# A minibinder against PhoB

The target is PhoB (SphR), a bacterial transcriptional regulator of the phosphate regulon. The site is a helical surface and its neighbouring loops, which an 85-residue minibinder meets with a sheet of four strands.

Target sequence: MKKLGKTILIIEDEKPLLELLSSKLQFEGFDTTLADNGKDALQIALEKHPDLILLDIIIPQMDGITMLKQLRKDEWGQSVPVIVLTNLSSGETVVAAEESGVRDFLTKTDWKVSELVDKIKNALNIRTEDELAV

Starting binder: GKKFFEFELPGVKEKDLKKETEKALKEALKKVGASAELGEPEGKPTMHSEKAKKITNPDIEAVNVYVFKTKKGYLVVIEVVWKPQ

Folding the sequences together gives this model.
Amino acid sequence: MKKLGKTILIIEDEKPLLELLSSKLQFEGFDTTLADNGKDALQIALEKHPDLILLDIIIPQMDGITMLKQLRKDEWGQSVPVIVLTNLSSGETVVAAEESGVRDFLTKTDWKVSELVDKIKNALNIRTEDELAV
Amino acid sequence: GKKFFEFELPGVKEKDLKKETEKALKEALKKVGASAELGEPEGKPTMHSEKAKKITNPDIEAVNVYVFKTKKGYLVVIEVVWKPQ
């Protein structure tokens, strides 16, 4: 098992997806920290300082846009990479996320697990196997 | 170790989802010398997981099946977990 020395905070309230993402990212060598609501997610992010946050905007207790805005007010939280998982929300929601410094978006209904892993590695400047095959 | 198999199921409807998921499971497990049956689903019809049962390969610790609704149909991900060496 390869260890990459990076921790991913996964914020998703749908348990099957949360479990799959955690298992796949751990297999790829990441450590994972999990949250299923925005309030806990914000607290965990500010306490643990993960290397990247994978955020579902639609979550209970504190929506993902509100969580992201609060995160960006924190000195550490201003720069942490965030990738959003979305179901093609309204344009207003996408604009709000972009204004809060989101690194990338993935559409939950059109994505593959391997594409997500590649985007995470790119955001953390980790070379993929495809990039090594020149 | 682990291995993941992804199956896109375009045009599949909820009523046929169990049958198509079973086909995907059989295809994935054929590649690793095993067979198994779907277990009990946990979650919504649009997003659920199942732990397979009656796995015939004794080196395999678990087979997990994840099913997600997509714009074009469904995505099935099958995770095979081997016992430690």
């Amino acid at each position: 098992m390869k260890k990459l020395g990076k921790t991913i905070l996964i914020i998703e309230d749908e348990k099957p997806l949360l479990e799959l993402l955690s298992s796949k990212l751990q297999f790829e060598g990441f450590d994972t920290t999990l949250a299923d609501n925005g309030k806990d997610a914000l607290q965990i992010a500010l306490e643990k300082h993960p290397d990247l946050i994978l955020l579902d905007i639609i979550i209970p207790q504190m929506d993902g846009i509100t969580m992201l805005k609060q995160l960006r007010k924190d000195e550490w939280g201003q720069s942490v990479p965030v990738i959003v998982l979305t179901n093609l929300s309204s344009g207003e929601t996408v604009v709000a996320a972009e204004e809060s410094g989101v690194r990338d978006f993935l559409t939950k209904t059109d994505w593959k697990v391997s594409e997500l892993v590649d985007k995470i590695k790119n955001a953390l400047n980790i070379r993929t196997e495809d990039e090594l095959a020149v | 170790g682990k291995k993941f198999f992804e199956f896109e199921l375009p045009g599949v409807k909820e009523k046929d989802l169990k049958k198509e998921t079973e086909k995907a499971l059989k295809e994935a497990l054929k590649k690793v010398g095993a067979s198994a049956e779907l277990g009990e689903p946990e979650g919504k019809p649009t997003m659920h997981s199942e732990k397979a049962k009656k796995i015939t390969n004794p080196d395999i610790e678990a087979v997990n099946v994840y099913v997600f609704k997509t714009k074009k149909g469904y995505l099935v991900v099958i995770e095979v977990v081997w016992k430690p060496q």

All structures and binding effects here are computed, and none is measured.

At the start, the binder's Phe4, Tyr66, Phe68 and Val77 gather around the target's Leu20, while its Lys2 and Glu79 hydrogen bond to the target's Ser23. Each round makes one or two replacements in the template, the best design so far, and is compared with it.

## The sheet over the target's helix

In round 1, the predicted outcome of lysine 69 to asparagine with glutamate 79 to serine is a large loss of binding. The variant has no reliable pose, so we can reason only from the old contacts. The binder's Lys69 merely grazes the target's Thr109, whereas Glu79, on strand 4, hydrogen bonds to the target's Ser23. Serine may be too short to reach, though either replacement could be responsible.

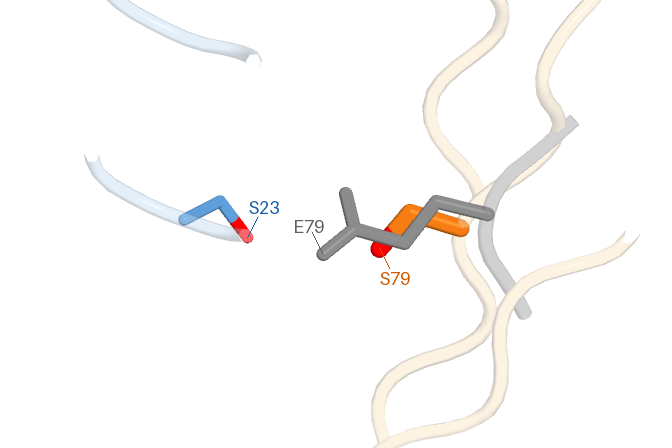
Glutamate 79 to serine near Ser23, with the old side chain gray, the new one orange and the target's residues blue. Here and below, any dashes link polar atoms that lie close in one sampled model; the text counts only contacts that most of the models share.

Round 2 pairs glutamate 42 to valine with glutamate 79 to asparagine, and the computed binding call is a heavy loss. Again no trustworthy pose emerges. The binder's Glu42, in a loop, only brushes the target's Pro16. Asparagine at 79 can hydrogen bond but, like serine, is shorter than glutamate and uncharged, so reach or charge may matter here.

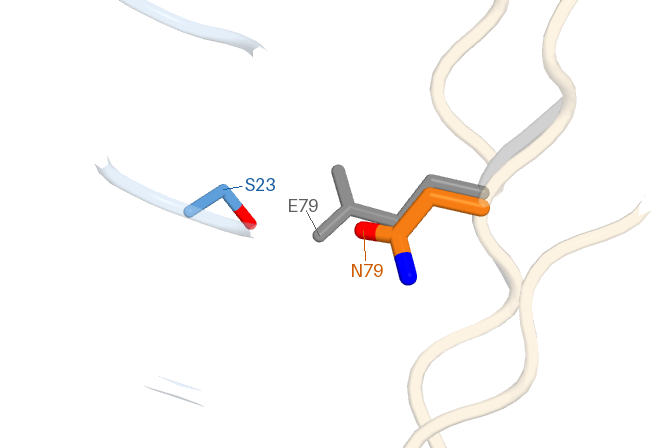
Glutamate 79 to asparagine, beside the target's Ser23.

Round 3, glutamate 8 to tyrosine with tyrosine 66 to asparagine, seems in the prediction to hurt binding badly. The template's Glu8 forms a salt bridge with the target's Lys112, and its Tyr66 rests on the target's Leu20. A charge and a broad ring disappear together, and without a dependable pose we cannot separate their effects.

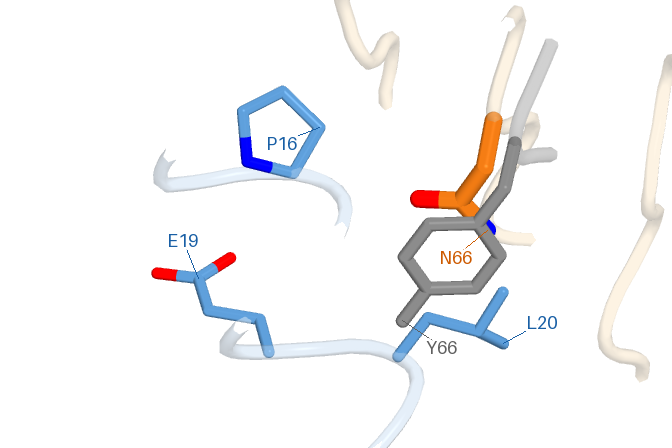
Tyrosine 66 to asparagine, with the target's Pro16, Glu19 and Leu20.

## The loops around the target's Thr109

The round 4 variant, lysine 71 to arginine with leucine 75 to phenylalanine, shows no real change in modelled affinity. The binder's loop residue 71 still grazes the target's Thr109, though no longer Asp110, and residue 75 on strand 4 still only brushes the target's Trp111. The extra bulk finds little to grip. Elsewhere, the binder's Glu6 loses its hydrogen bond to the backbone of the target's Val113, and Phe68 leaves the target's Pro16. The template stays.

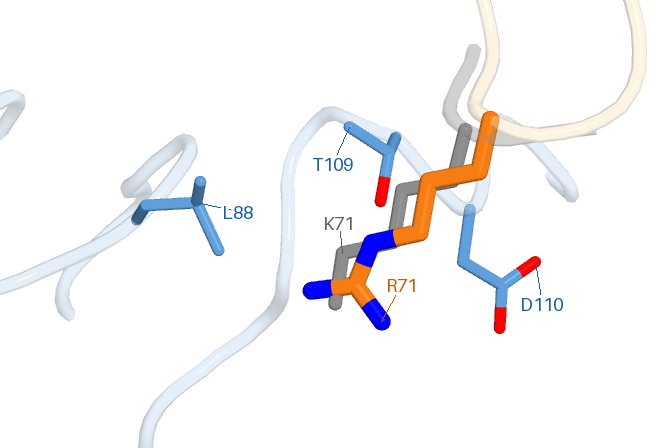
Lysine 71 to arginine, near the target's Leu88, Thr109 and Asp110.

In round 5, tyrosine 66 to leucine with lysine 71 to leucine sharply lowers predicted affinity. No convincing pose remains. Since the binder's Lys71 has only a faint contact to lose, suspicion falls on position 66. Leucine is hydrophobic, but may not cover the target's Leu20 as a flat ring does.

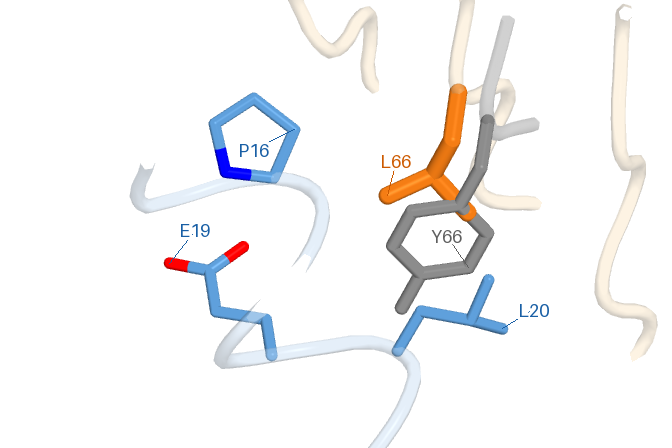
Tyrosine 66 to leucine, with the target's Pro16, Glu19 and Leu20.

The expected outcome of round 6, glutamate 6 to methionine with tyrosine 66 to lysine, is a large loss of binding. The template's Glu6, on strand 1, lies against the target's Val113 and hydrogen bonds to its backbone, a role methionine fills poorly. Lysine at 66 would bring a charge toward the target's nonpolar Leu20. Either could explain why the pose becomes uncertain.

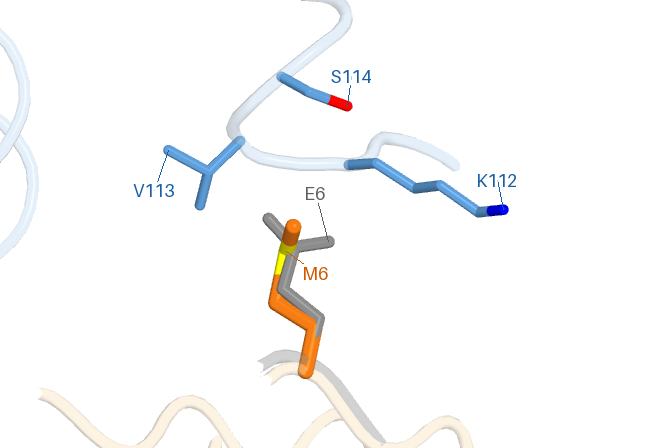
Glutamate 6 to methionine, laid onto the earlier design's pose near the target's Lys112, Val113 and Ser114.

For round 7, lysine 71 to histidine alone, the predicted binding call is no change. Where the lysine makes only glancing contact, the histidine lies against the target's Asp110 and hydrogen bonds to it. The binder's Glu6, however, loses its bond to the target's Val113 backbone. The two effects may cancel, and the template is unchanged.

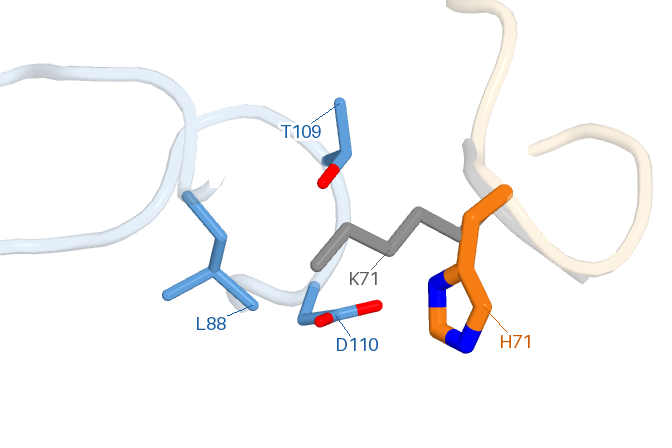
Lysine 71 to histidine, near the target's Leu88, Thr109 and Asp110.

Round 8, glutamate 8 to phenylalanine with threonine 70 to isoleucine, seems to hurt modelled binding plainly. The binder's Ile70 sits against the target's Thr109, as the threonine does. Phe8 leans on the target's Lys112 but cannot form the salt bridge. That lost charge pairing is the likelier cause, and tyrosine removes it in round 3 too.

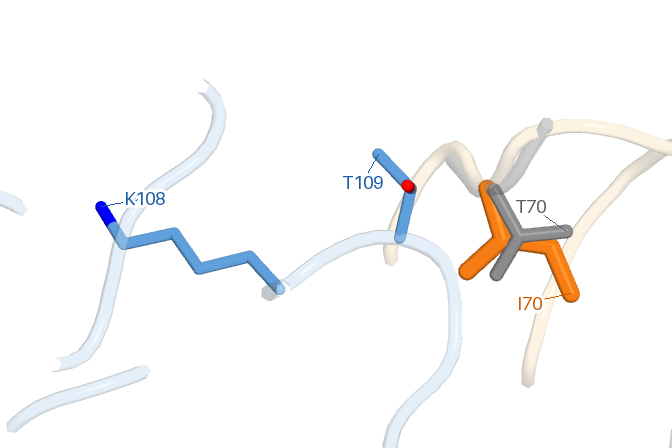
Threonine 70 to isoleucine, beside the target's Lys108 and Thr109.

## The flanks of the sheet

The round 9 variant, methionine 47 to glutamine with glutamate 50 to tyrosine, leaves computed affinity about the same. The binder's Met47, on strand 2, nestles against the target's Glu14, Pro16 and Leu17. Glutamine keeps the first two contacts and hydrogen bonds to the Leu17 backbone, apparently an even trade. Binder position 50 has no lasting contact with either side chain. The starting design remains the template.

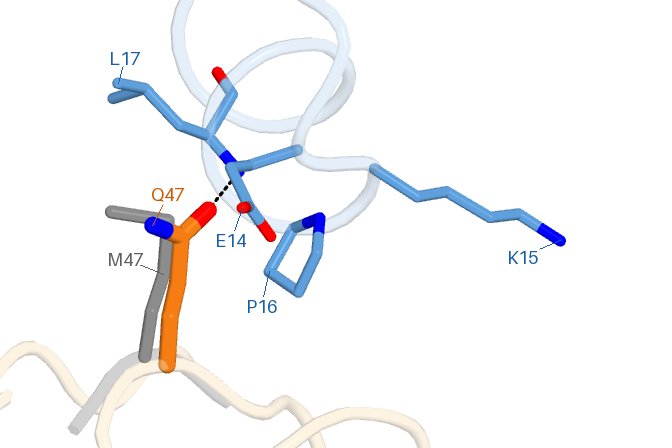
Methionine 47 to glutamine, with the target's Glu14, Lys15, Pro16 and Leu17.

In round 10, leucine 75 to glutamine raises predicted affinity, and the variant becomes the template. The leucine only brushes the target's Trp111, but the glutamine amide hydrogen bonds to that residue's backbone. Exposed loop backbone offers polar partners, which neither leucine nor the phenylalanine of round 4 can use. The gain comes even though the binder's Glu6 loses its hold on the target's Val113 and Met47 leaves the target's Pro16.

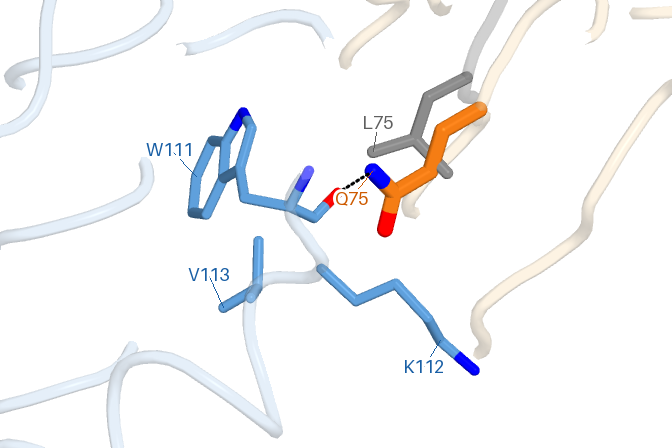
Leucine 75 to glutamine, beside the target's Trp111, Lys112 and Val113.

The predicted outcome of round 11, glutamate 6 to leucine, is a large loss of binding. In this template the binder's Glu6 only skims the target's Lys112, Val113 and Ser114, so its contacts do not explain why the variant has no reliable pose. As with methionine in round 6, a nonpolar side chain may sit badly beside this partly polar stretch. This time the replacement stands alone.

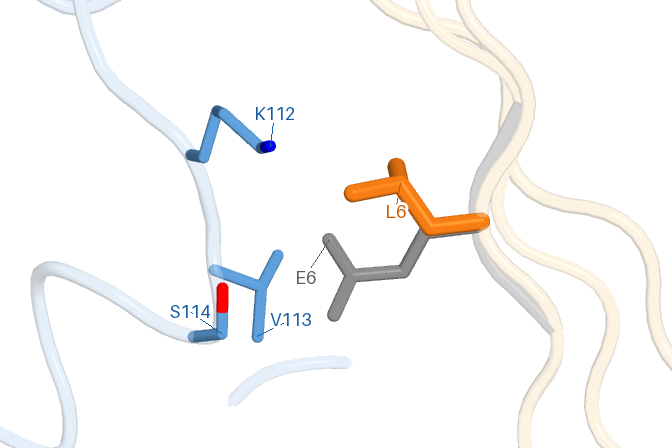
Glutamate 6 to leucine, laid onto the earlier design's pose near the target's Lys112, Val113 and Ser114.

Round 12 combines lysine 2 to tyrosine with methionine 47 to glutamine, and the computed binding call is a steep loss. No credible pose is found. The template's Lys2 hydrogen bonds to the target's Ser23 and lies along Phe27, while its Met47 touches the target's Glu14 and Leu17. Glutamine at 47 is tolerated in round 9, which points to position 2, although the template has since changed.

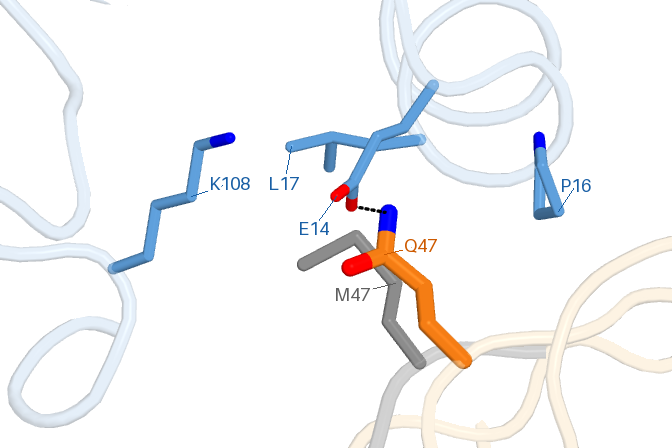
Methionine 47 to glutamine, with the target's Glu14, Pro16, Leu17 and Lys108.

Round 13, glutamate 50 to phenylalanine with lysine 71 to histidine, seems in the prediction to help binding, and both replacements are carried forward. In the outgoing template, the binder's Lys71 lies against the target's Asp110 in a salt bridge and makes a backbone-to-backbone hydrogen bond with Thr109. Histidine gives up Asp110, keeps the backbone bond, and adds packing and another hydrogen bond to Thr109. The binder's Phe50 makes no steady contact. The closer fit to Thr109 may help, but histidine alone is neutral in round 7, so neither replacement can take the credit.

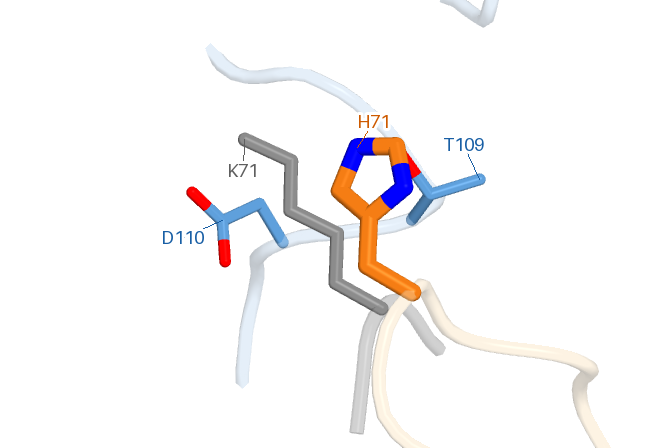
Lysine 71 to histidine, beside the target's Thr109 and Asp110.

## Strands 1 to 3 along the target's helix

The round 14 variant, lysine 2 to tyrosine with histidine 48 to tyrosine, shows a large loss in modelled affinity. The binder's Tyr2 rests on the target's Met1 and Phe27 but makes no hydrogen bond to Ser23. Position 48 loses its faint touch on the target's Pro16. Elsewhere, the binder's Met47 regains that proline, and Lys44 loses its salt bridge with the target's Glu14. Together with round 12, this suggests that a ring is a poor substitute for Lys2.

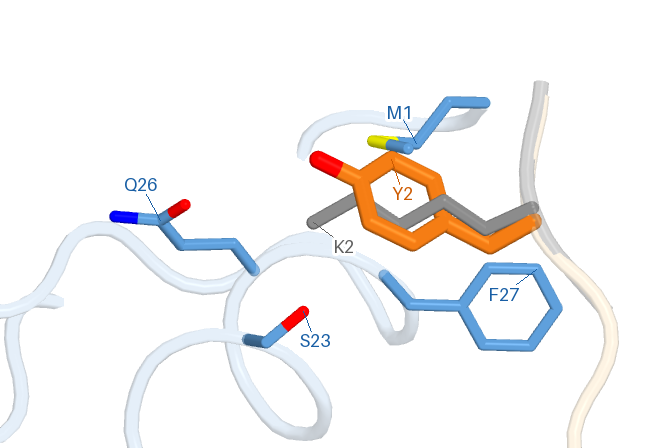
Lysine 2 to tyrosine, with the target's Met1, Ser23, Gln26 and Phe27.

In round 15, alanine 24 to leucine with methionine 47 to serine raises predicted affinity, and this becomes the template. Binder position 24, in helix 1, has no steady target contact before or after. Ser47 only grazes the target's Glu14, Pro16 and Leu17, giving up the methionine's packing, and the binder's Lys44 loses its salt bridge. Yet the binder's Phe68 gains contact with the target's Pro16, and Gln75 adds a hydrogen bond to the target's Val113 backbone. A smaller side chain may let the sheet settle, or the leucine may steady the fold.

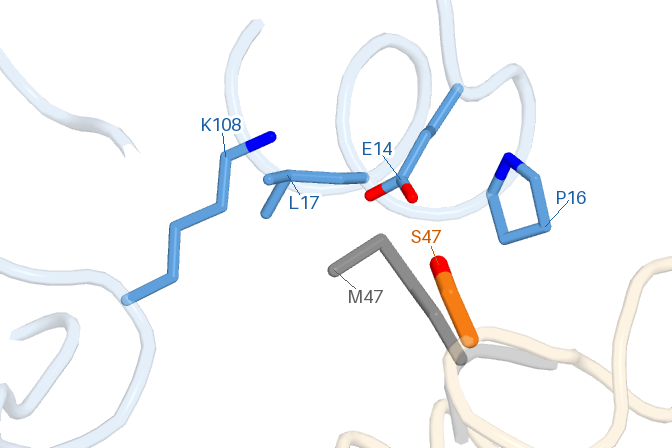
Methionine 47 to serine, with the target's Glu14, Pro16, Leu17 and Lys108.

The expected outcome of round 16, lysine 2 to leucine with tyrosine 66 to alanine, is a severe loss of binding. The binder's Leu2 keeps contact with the target's Phe27 but cannot hydrogen bond to Ser23. Ala66 hardly reaches the target's Leu20, where the tyrosine covers both Pro16 and Leu20. The binder's His71 also stops packing against the target's Thr109, and Gln75 loses its bond to the target's Val113, suggesting that the disturbance spreads.

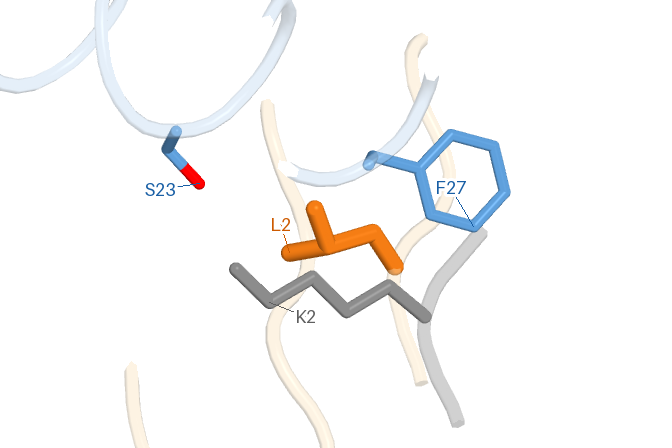
Lysine 2 to leucine, beside the target's Ser23 and Phe27.

For round 17, phenylalanine 4 to isoleucine with lysine 69 to glutamate, the predicted binding call is a large loss. The binder's Phe4 spans the target's Leu20, Lys24 and Phe27, whereas isoleucine reaches only Lys24. Position 69 still just brushes the target's Lys108 and Thr109, and His71 loses its packing on that threonine. The missing ring is a plausible cause, but the charge reversal may contribute.

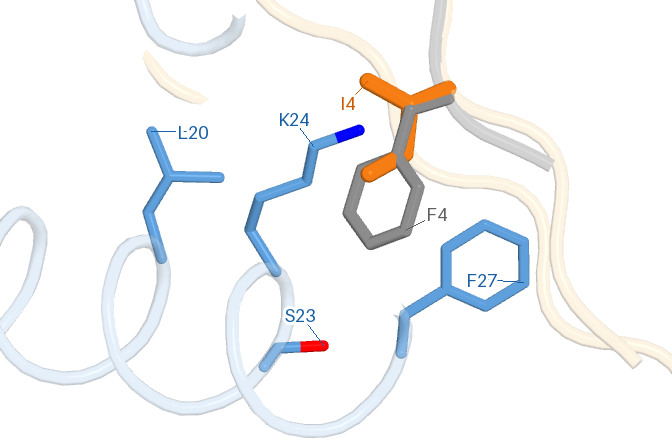
Phenylalanine 4 to isoleucine, with the target's Leu20, Ser23, Lys24 and Phe27.

## The whole interface

The best design is the round 15 template, which carries Leu24, Ser47, Phe50, His71 and Gln75. It has a confidently modelled interface and is predicted to bind far better than the start.

Final binder: GKKFFEFELPGVKEKDLKKETEKLLKEALKKVGASAELGEPEGKPTSHSFKAKKITNPDIEAVNVYVFKTHKGYQVVIEVVWKPQ

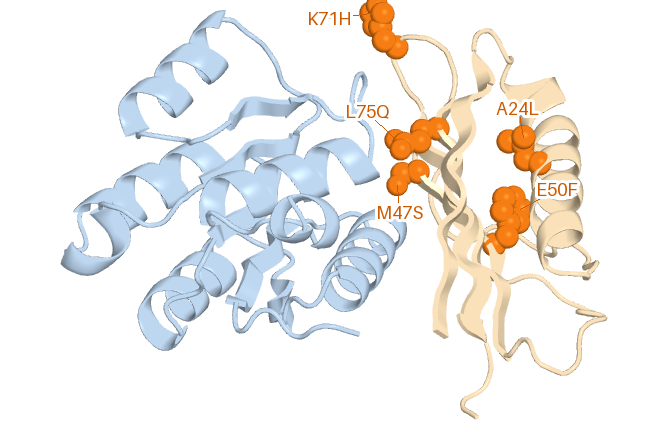
The final complex, with the target pale blue, the binder pale orange and the side chains that differ from the start as orange spheres.

The predictions favor a hydrophobic centre, with the binder's aromatic Phe4, Tyr66 and Phe68, joined by Val77, covering the target's Leu20 and its neighbours. Around it they favor long, charged side chains: the binder's Lys2 and Glu79 for the target's Ser23, Glu8 for its Lys112, and Glu6, which now hydrogen bonds to its Ser114. Along the target's loop, they favor an amide at binder position 75 to bond with the backbone of Trp111 and Val113, with the binder's Thr70 and His71 against Thr109. Binder position 47 can be small and polar.

The predictions argue against removing the rings at binder positions 4 and 66, shortening Glu79, or placing nonpolar or aromatic side chains at 2, 6 and 8. Among these warnings, only leucine at position 6 is tested alone, and the rest are inferred from paired replacements.